The starting design is a 68-residue minibinder with three helices, set against a largely helical face of a cytochrome c from Gammaproteobacteria.

Target: MKTLTKTLAVSAVSLMVFSASAQVASSEKQAARATETRQAVFKLLGANMGPLGGMARGKVPFDAQLAEKHATRINQLSLMIGDYTALDTSKFKTNTEALDKVWTDRASFEKHINDLTDASANLMKVAASGNEGEIKKAIGGVGKTCGGCHDNFKKD

Starting design: GEFTREELEELLDEFGVVSEEDRKFFIELYEIMKQQGISDDEFMRNVMRFMISMMIIAMGIPVKKKKK

A model of the two together, with the target as the first chain:
Amino acid sequence: MKTLTKTLAVSAVSLMVFSASAQVASSEKQAARATETRQAVFKLLGANMGPLGGMARGKVPFDAQLAEKHATRINQLSLMIGDYTALDTSKFKTNTEALDKVWTDRASFEKHINDLTDASANLMKVAASGNEGEIKKAIGGVGKTCGGCHDNFKKD
Amino acid sequence: GEFTREELEELLDEFGVVSEEDRKFFIELYEIMKQQGISDDEFMRNVMRFMISMMIIAMGIPVKKKKK
């Protein structure tokens, strides 16, 4: 027992990785609060995606600094998604007797979030250049990254 | 063409989102994205696909899948 305690202390780096992933919601109130936080993150993500689409098609005036600002926000929001979706709330989604649960596809979820992190980081870099043509192209890259997620769900 | 509310409803049906509360959230998200002007059809469609798929997983939204 005492030796096992020392071994765990020596392996502190490994413990850091596991402590972030081990939570399941224990009450309806905890699950609802987590749900509201997730909704807020995705609403903010949408609020920053819309203007980029408008600029890419010439429907909103192009502005390189605004494109960089929106890309930066999207990048940071995508990095936050892991933390705010770590709590498993699926137990508290009611009225689902005949419905599939999809919570277990965490690996695919994380892949698509990471792809968005990378695409928005590229748009940040390109937007800092101020080159309108390259920025519009990079906005298109963000959109294509998002579209790849759809293919995984639609194949059925 | 513009990505319309009707197209969003069809997309939600395709994913199998049946709960009125969950569908209302995605309609609100669509309105947030649209409020900055006319959206590019393909870009906005792809972003909504991403949002719906990621939120289904992230929130444990129950879905009605078609039988094979």

All structures and effects on binding here are computed, presumably sensible estimates but not measurements.

Binder helix 3 lays Phe43, Val47, Phe50, Met51 and Met54 along a hydrophobic surface that includes target Phe42, Leu45, Met49, Phe109 and Leu116. Helix 2 runs beside it, along target Gln39 to Pro51, while helix 1 reaches target His150 and Phe153. Around the rim, acidic binder residues pair with target lysines and Arg57. Each mutant edits the baseline, meaning the best binder so far, and is compared with it.

Predicted binding after Asp22Arg is weaker. Binder Asp22, in helix 2, forms a salt bridge with target Lys93, whereas the arginine only grazes target Gln39. Putting a positive charge near a lysine is a plausible cost, and binder Phe15 also loses target His150. The starting design remains the baseline.

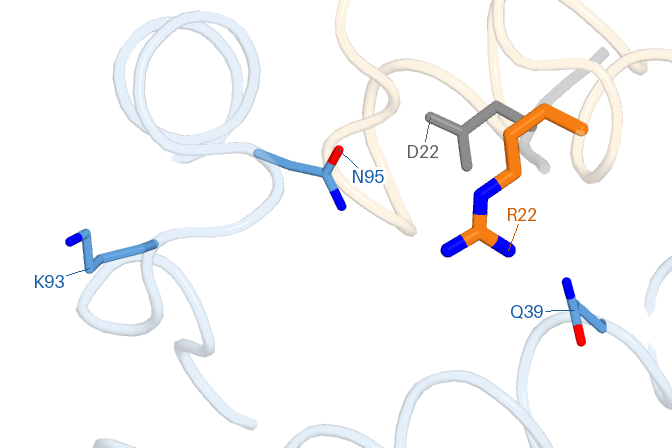
Asp22Arg beside target Gln39, Lys93 and Asn95, with the old side chain gray, the new one orange and target residues blue. These views use one predicted model apiece and draw its polar contacts as dashes; the description keeps to bonds found in a majority of the models.

For Ile56Val/Lys65Asp, the computed verdict is strongly detrimental. Binder Ile56 rests on target Val102 and binder Lys65 on target Asp100, but the mutant cannot be placed reliably. A shorter hydrophobic side chain or repulsion between aspartates could be responsible, and neither edit is kept.

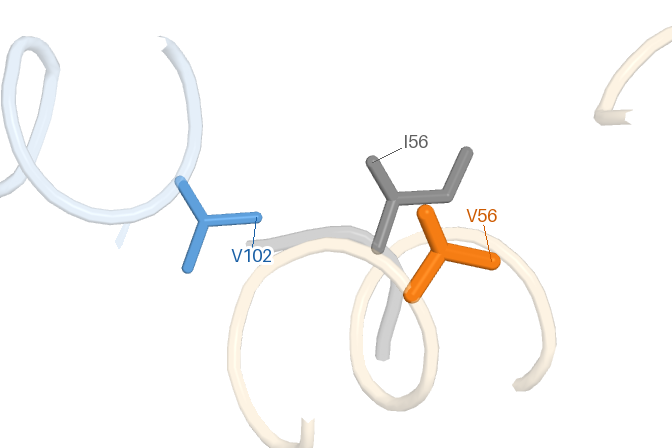
Ile56Val with target Val102.

The Ile38Ala/Phe50Met mutant is predicted to associate more readily than the baseline. In the binder loop, Ile38 leans on target Lys59, while Ala38 sits against target Gly50 and makes a hydrogen bond between the backbones. In helix 3, Met50 keeps the phenylalanine's contacts with target Leu116, Cys146 and Cys149 but gives up His112 and Ile113. A small residue may let the loop approach, and a flexible one may fit the hydrophobic surface better, though their shares cannot be separated. The gain comes despite losing binder Asp22's salt bridge. Both edits carry forward.

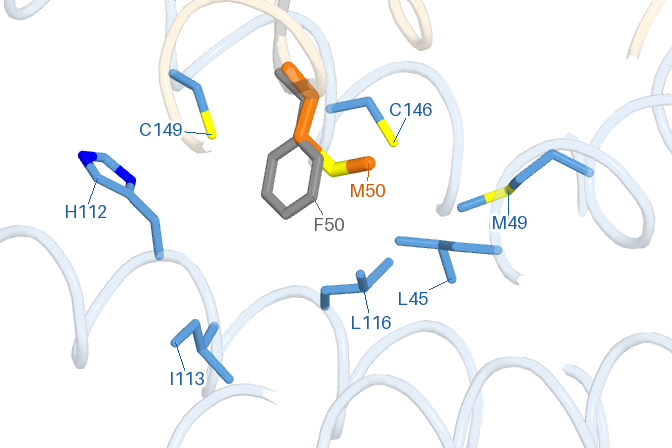
Phe50Met among target Leu45, Met49, His112, Ile113, Leu116, Cys146 and Cys149.

Against the new baseline, Val47Phe/Ala58Asp loses on predicted affinity. Binder Phe47 adds target Leu45 and Gly46 to the valine's contacts, and Asp58 leaves target Thr85 while forming salt bridges with target Arg38 and Arg106. However, the binder shifts, losing packing on target Leu116, Phe153 and Val102. The new contacts apparently do not repay that loss, and the pair is dropped.

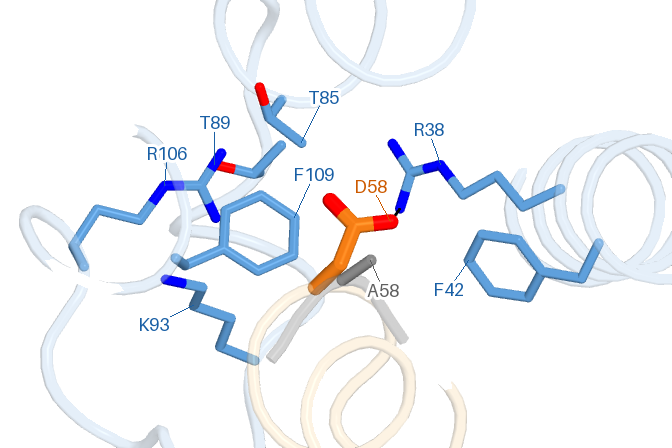
Ala58Asp with target residues including Arg38, Thr85, Arg106 and Phe109.

Carrying Leu29Asp/Ile56Gln, the binder is severely impaired in modelled binding. In the baseline, Leu29 lies against target Lys43 and Ile56 against target Phe153; the mutant has no dependable placement. Both edits make a hydrophobic contact polar, which may weaken the interface or the binder's own fold. The baseline stands.

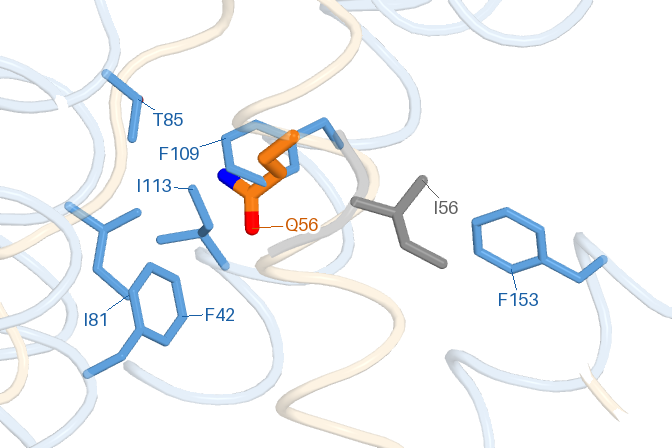
Ile56Gln laid onto the baseline pose, near target Phe42, Phe109 and Phe153.

Binding after Ile32Leu/Asn46Asp is expected to be weaker. Binder Leu32 keeps target Ala47 but loses Lys43, which also parts from binder Glu28 and Leu29. Binder Asp46 touches target Gly143 in place of Cys146 and Gly147. Either the loosened hold on the lysine or a charge against an uncharged patch could explain this, and both edits are discarded.

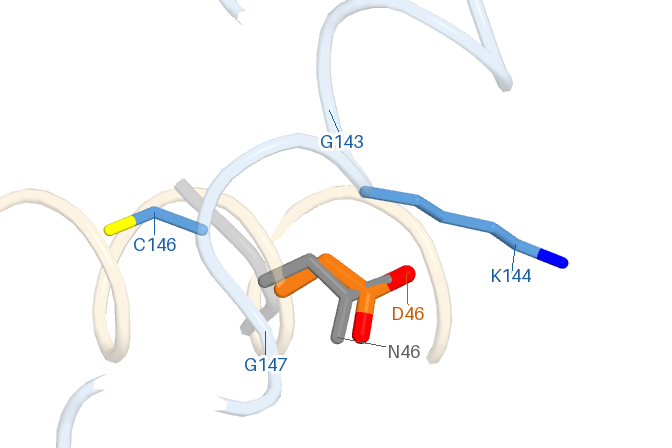
Asn46Asp with target Gly143, Lys144, Cys146 and Gly147.

The prediction for Met55Asn/Gly60Val is heavily unfavorable. Binder Met55 covers target Gln39 and Phe42, and Gly60 skims target Lys93 and Leu99; with the edits, no trustworthy complex emerges. Asparagine may be too polar beside the aromatic ring, or valine may restrict the loop after helix 3. Neither is retained.

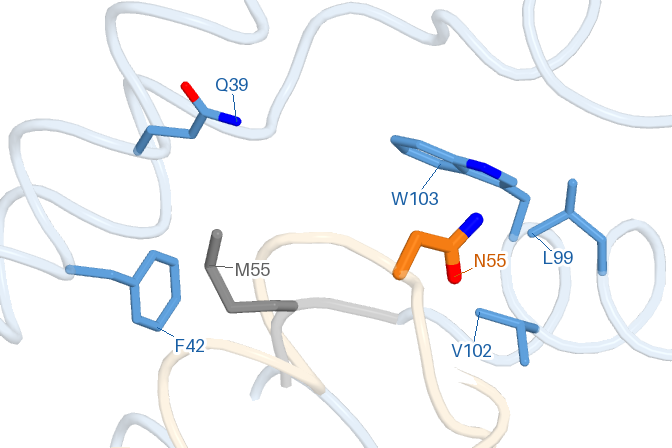
Met55Asn laid onto the baseline pose, with target Gln39, Phe42, Leu99, Val102 and Trp103.

The Phe25Ser/Met33Tyr mutant is modelled as associating far less readily than the baseline. Its position on the target is uncertain, so only the old contacts offer clues. Serine removes the ring that spans target Gln39 and Lys43, while tyrosine puts a rigid ring where methionine fits against target Gly46. Lost packing and crowding are both plausible, and helix 2 stays as it is.

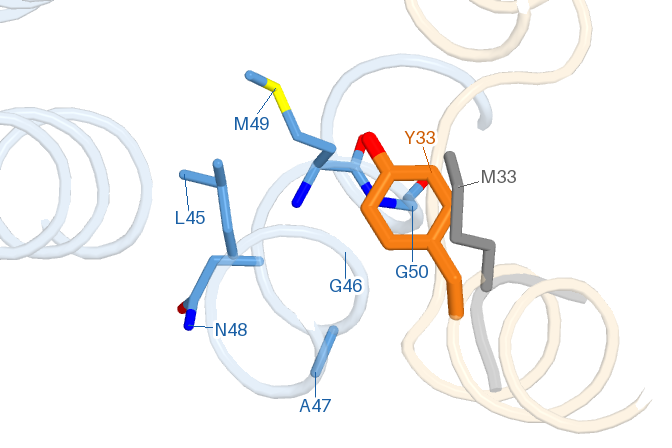
Met33Tyr laid onto the baseline pose, along target Leu45 to Gly50.

Asp22Glu/Ala38Phe loses to the baseline on computed affinity by a wide margin. Neither acid at binder position 22 holds a lasting contact. Binder Phe38 merely brushes target Gly50, Gly53 and Gly54, without alanine's backbone hydrogen bond, and binder Asp41 loses its salt bridge to target Arg57. The contacts suggest that bulk holds the loop off this glycine-rich surface, although the edit is not tested alone. The pair is dropped.

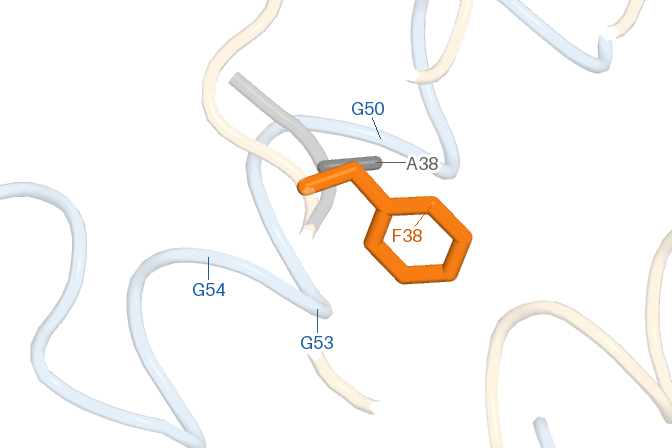
Ala38Phe with target Gly50, Gly53 and Gly54.

With Phe15Tyr, the binder is improved in predicted binding. The phenylalanine in helix 1 contacts target Phe153, and tyrosine reaches target His150 as well. Binder Met33 also gains target Gly50. The hydroxyl may suit a partly polar edge while the ring preserves aromatic packing. This mutant becomes the baseline.

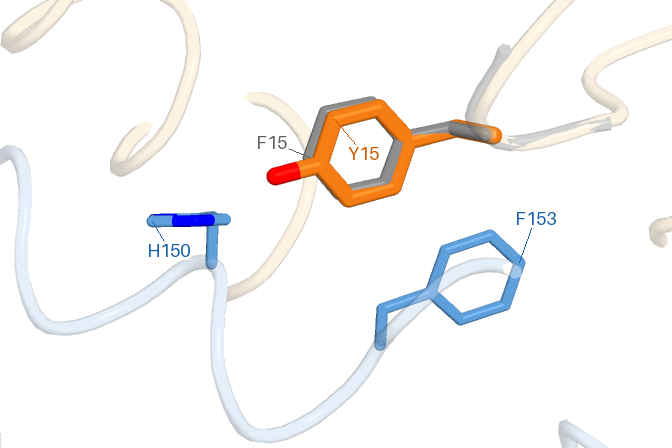
Phe15Tyr with target His150 and Phe153.

Computed binding after Lys67His is about the same. Neither side chain, near the end of the binder's tail, engages the target consistently, so there is probably little to gain or lose. Lys67 stays.

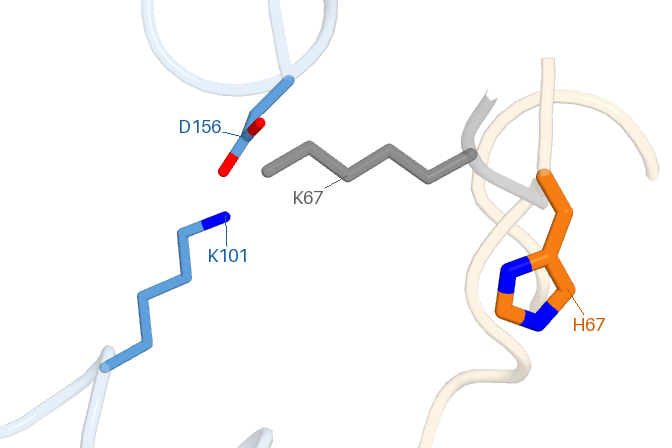
Lys67His with target Lys101 and Asp156.

For Met55Ala/Lys68Gln, the modelled verdict is beneficial. Binder Ala55 gives up methionine's contact with target Gln39 but keeps Phe42, and binder Leu29 and Ala58 now join it on that ring. Binder Gln36 gains target Gly50, while binder Met59 loses target Thr35. Tail position 68 has no persistent contact before or after. The likeliest reading is that a smaller residue at 55 lets helices 2 and 3 settle closer, though a contribution from the tail is not excluded. Both edits enter the baseline.

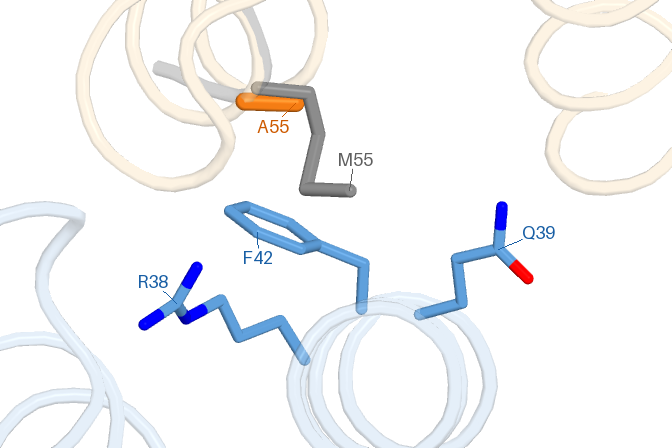
Met55Ala with target Arg38, Gln39 and Phe42.

The reversion Tyr15Phe is expected to associate about as readily as the baseline. Binder Tyr15 by now only grazes target His150, and the phenylalanine rests on target Trp103 instead. Tyrosine's earlier advantage therefore seems to depend on the rest of the design. Tyr15 is kept.

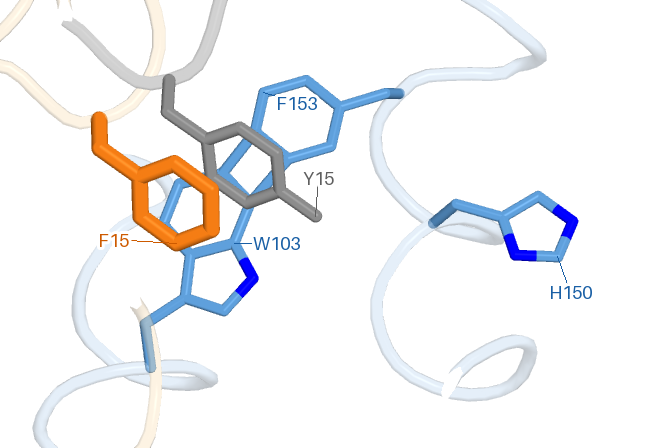
Tyr15Phe with target Trp103, His150 and Phe153.

Against the baseline, Gly37Thr/Met51Tyr loses heavily on predicted affinity. Binder Gly37 lightly touches the target around Gly50 and Lys59, and binder Met51 sits on target Phe42 and Leu45; the mutant finds no convincing pose. Tyrosine may crowd the center of the interface, or threonine may deny the loop a turn that glycine allows. Neither edit is taken up.

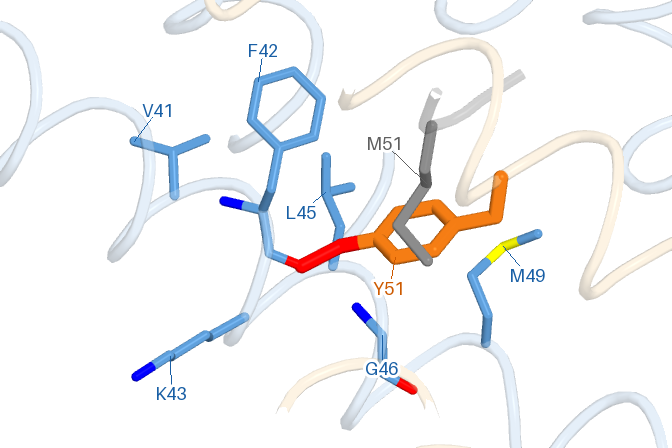
Met51Tyr with target residues including Phe42, Leu45, Gly46 and Met49.

Carrying Arg49Val/Ile56Val, the binder is essentially unchanged in computed binding. Binder Val49 keeps arginine's contact with target His150 and adds Gly147 and Cys149, and binder Glu14 gains a hydrogen bond to that histidine. Binder Met33 loses target Met49, perhaps offsetting these gains. Position 56 has no stable contact either way. Tolerance of valine here casts suspicion on Lys65Asp in the earlier pairing, although Ile56 does touch the target in the starting design. The baseline stands.

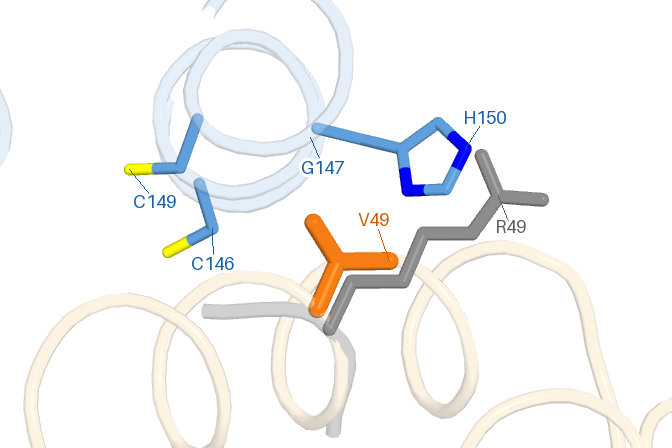
Arg49Val with target Cys146, Gly147, Cys149 and His150.

Predicted binding after Ala58Tyr/Pro62Tyr is far weaker. Binder Ala58 nestles against target Phe42 and Phe109, and Pro62 just reaches target Asn95. In the mutant the binder moves, and neither tyrosine finds a steady partner. There is probably no room for a ring at 58, though losing the proline could also alter the tail. Both edits are rejected.

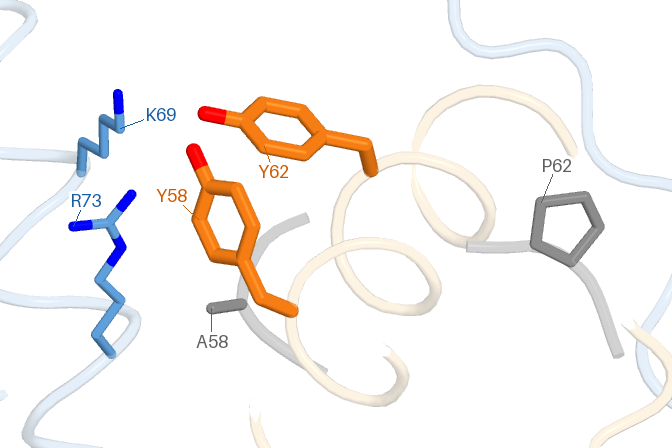
Ala58Tyr/Pro62Tyr, with the old binder laid onto the new pose, near target Lys69 and Arg73.

The Tyr15Phe/Ala38Asp mutant is predicted to associate less readily than the baseline. Binder Phe15 contacts target His150 and Phe153. Binder Asp38 lies against target Lys59, giving up alanine's hydrogen bond to target Gly50, and the salt bridge from binder Asp41 to target Arg57 is again lost. Since Tyr15Phe alone makes little difference, Ala38Asp is the likely cause, consistent with a loop that fits best with a small side chain. The pair is not kept.

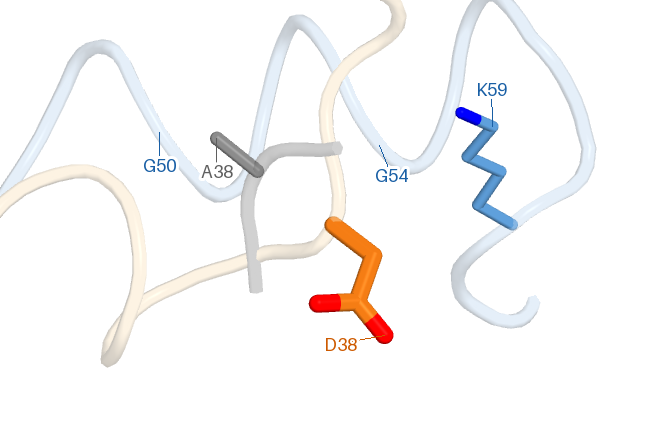
Ala38Asp with target Gly50, Gly54 and Lys59.

Ala55Phe falls far behind the baseline on modelled affinity. The ring touches target Gln39 and Phe42, as methionine does at this position, but helix 2 loses contacts: Leu29 with target Phe42, Met33 with target Met49, and Gln36 with target Gly50. This single edit supports the inference that bulk at 55 props the neighboring helix away from the target. Ala55 stays.

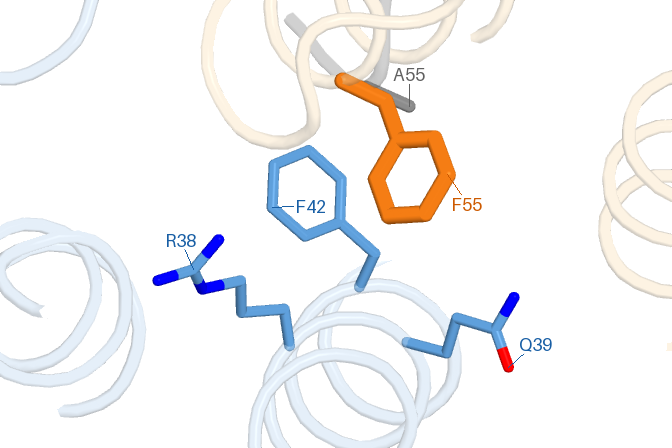
Ala55Phe with target Arg38, Gln39 and Phe42.

The best design overall is Phe15Tyr/Ile38Ala/Phe50Met/Met55Ala/Lys68Gln. It is predicted to bind far better than the starting design, and its interface is modelled with confidence.

Final design: GEFTREELEELLDEYGVVSEEDRKFFIELYEIMKQQGASDDEFMRNVMRMMISMAIIAMGIPVKKKKQ

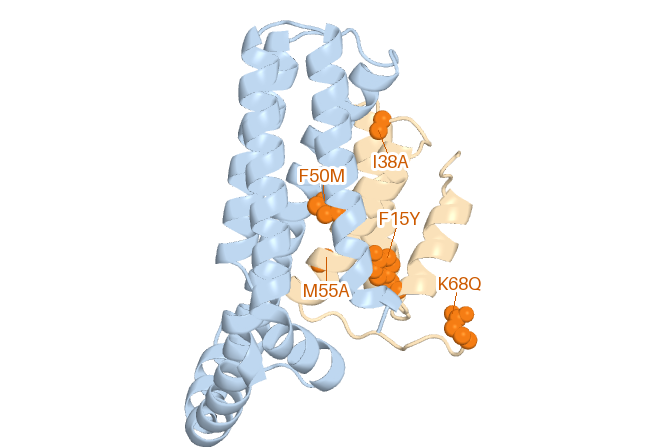
The final complex, with the target pale blue, the binder pale orange and side chains that differ from the start as orange spheres.

The predictions favor a binder with a closely fitted hydrophobic face. In helix 3, Met51 and Met54 cover target Phe42, Phe43 and Val47 cover target Met49, and Met50 reaches target Leu116 and Cys146, with neutral Asn46 alongside. Helix 2 supplies nonpolar packing through Phe25, Leu29, Ile32 and Met33. Alanine is favored at binder positions 55 and 58, against target Phe42, and at 38, where the backbone bonds to target Gly50. At the rim, acidic binder Glu28 and Asp41 pair with target Lys43 and Arg57.

Binder positions 49, 56 and 67 appear to allow some variation, and 15 ultimately accepts either aromatic residue tried. The predictions disfavor arginine at 22, a large ring at 55 and, most likely, aspartate at 38. On the less direct evidence of paired edits, they also argue against aromatic rings at 33, 38, 47, 51 and 58, and against polar or charged replacements on the hydrophobic face, even where these add salt bridges.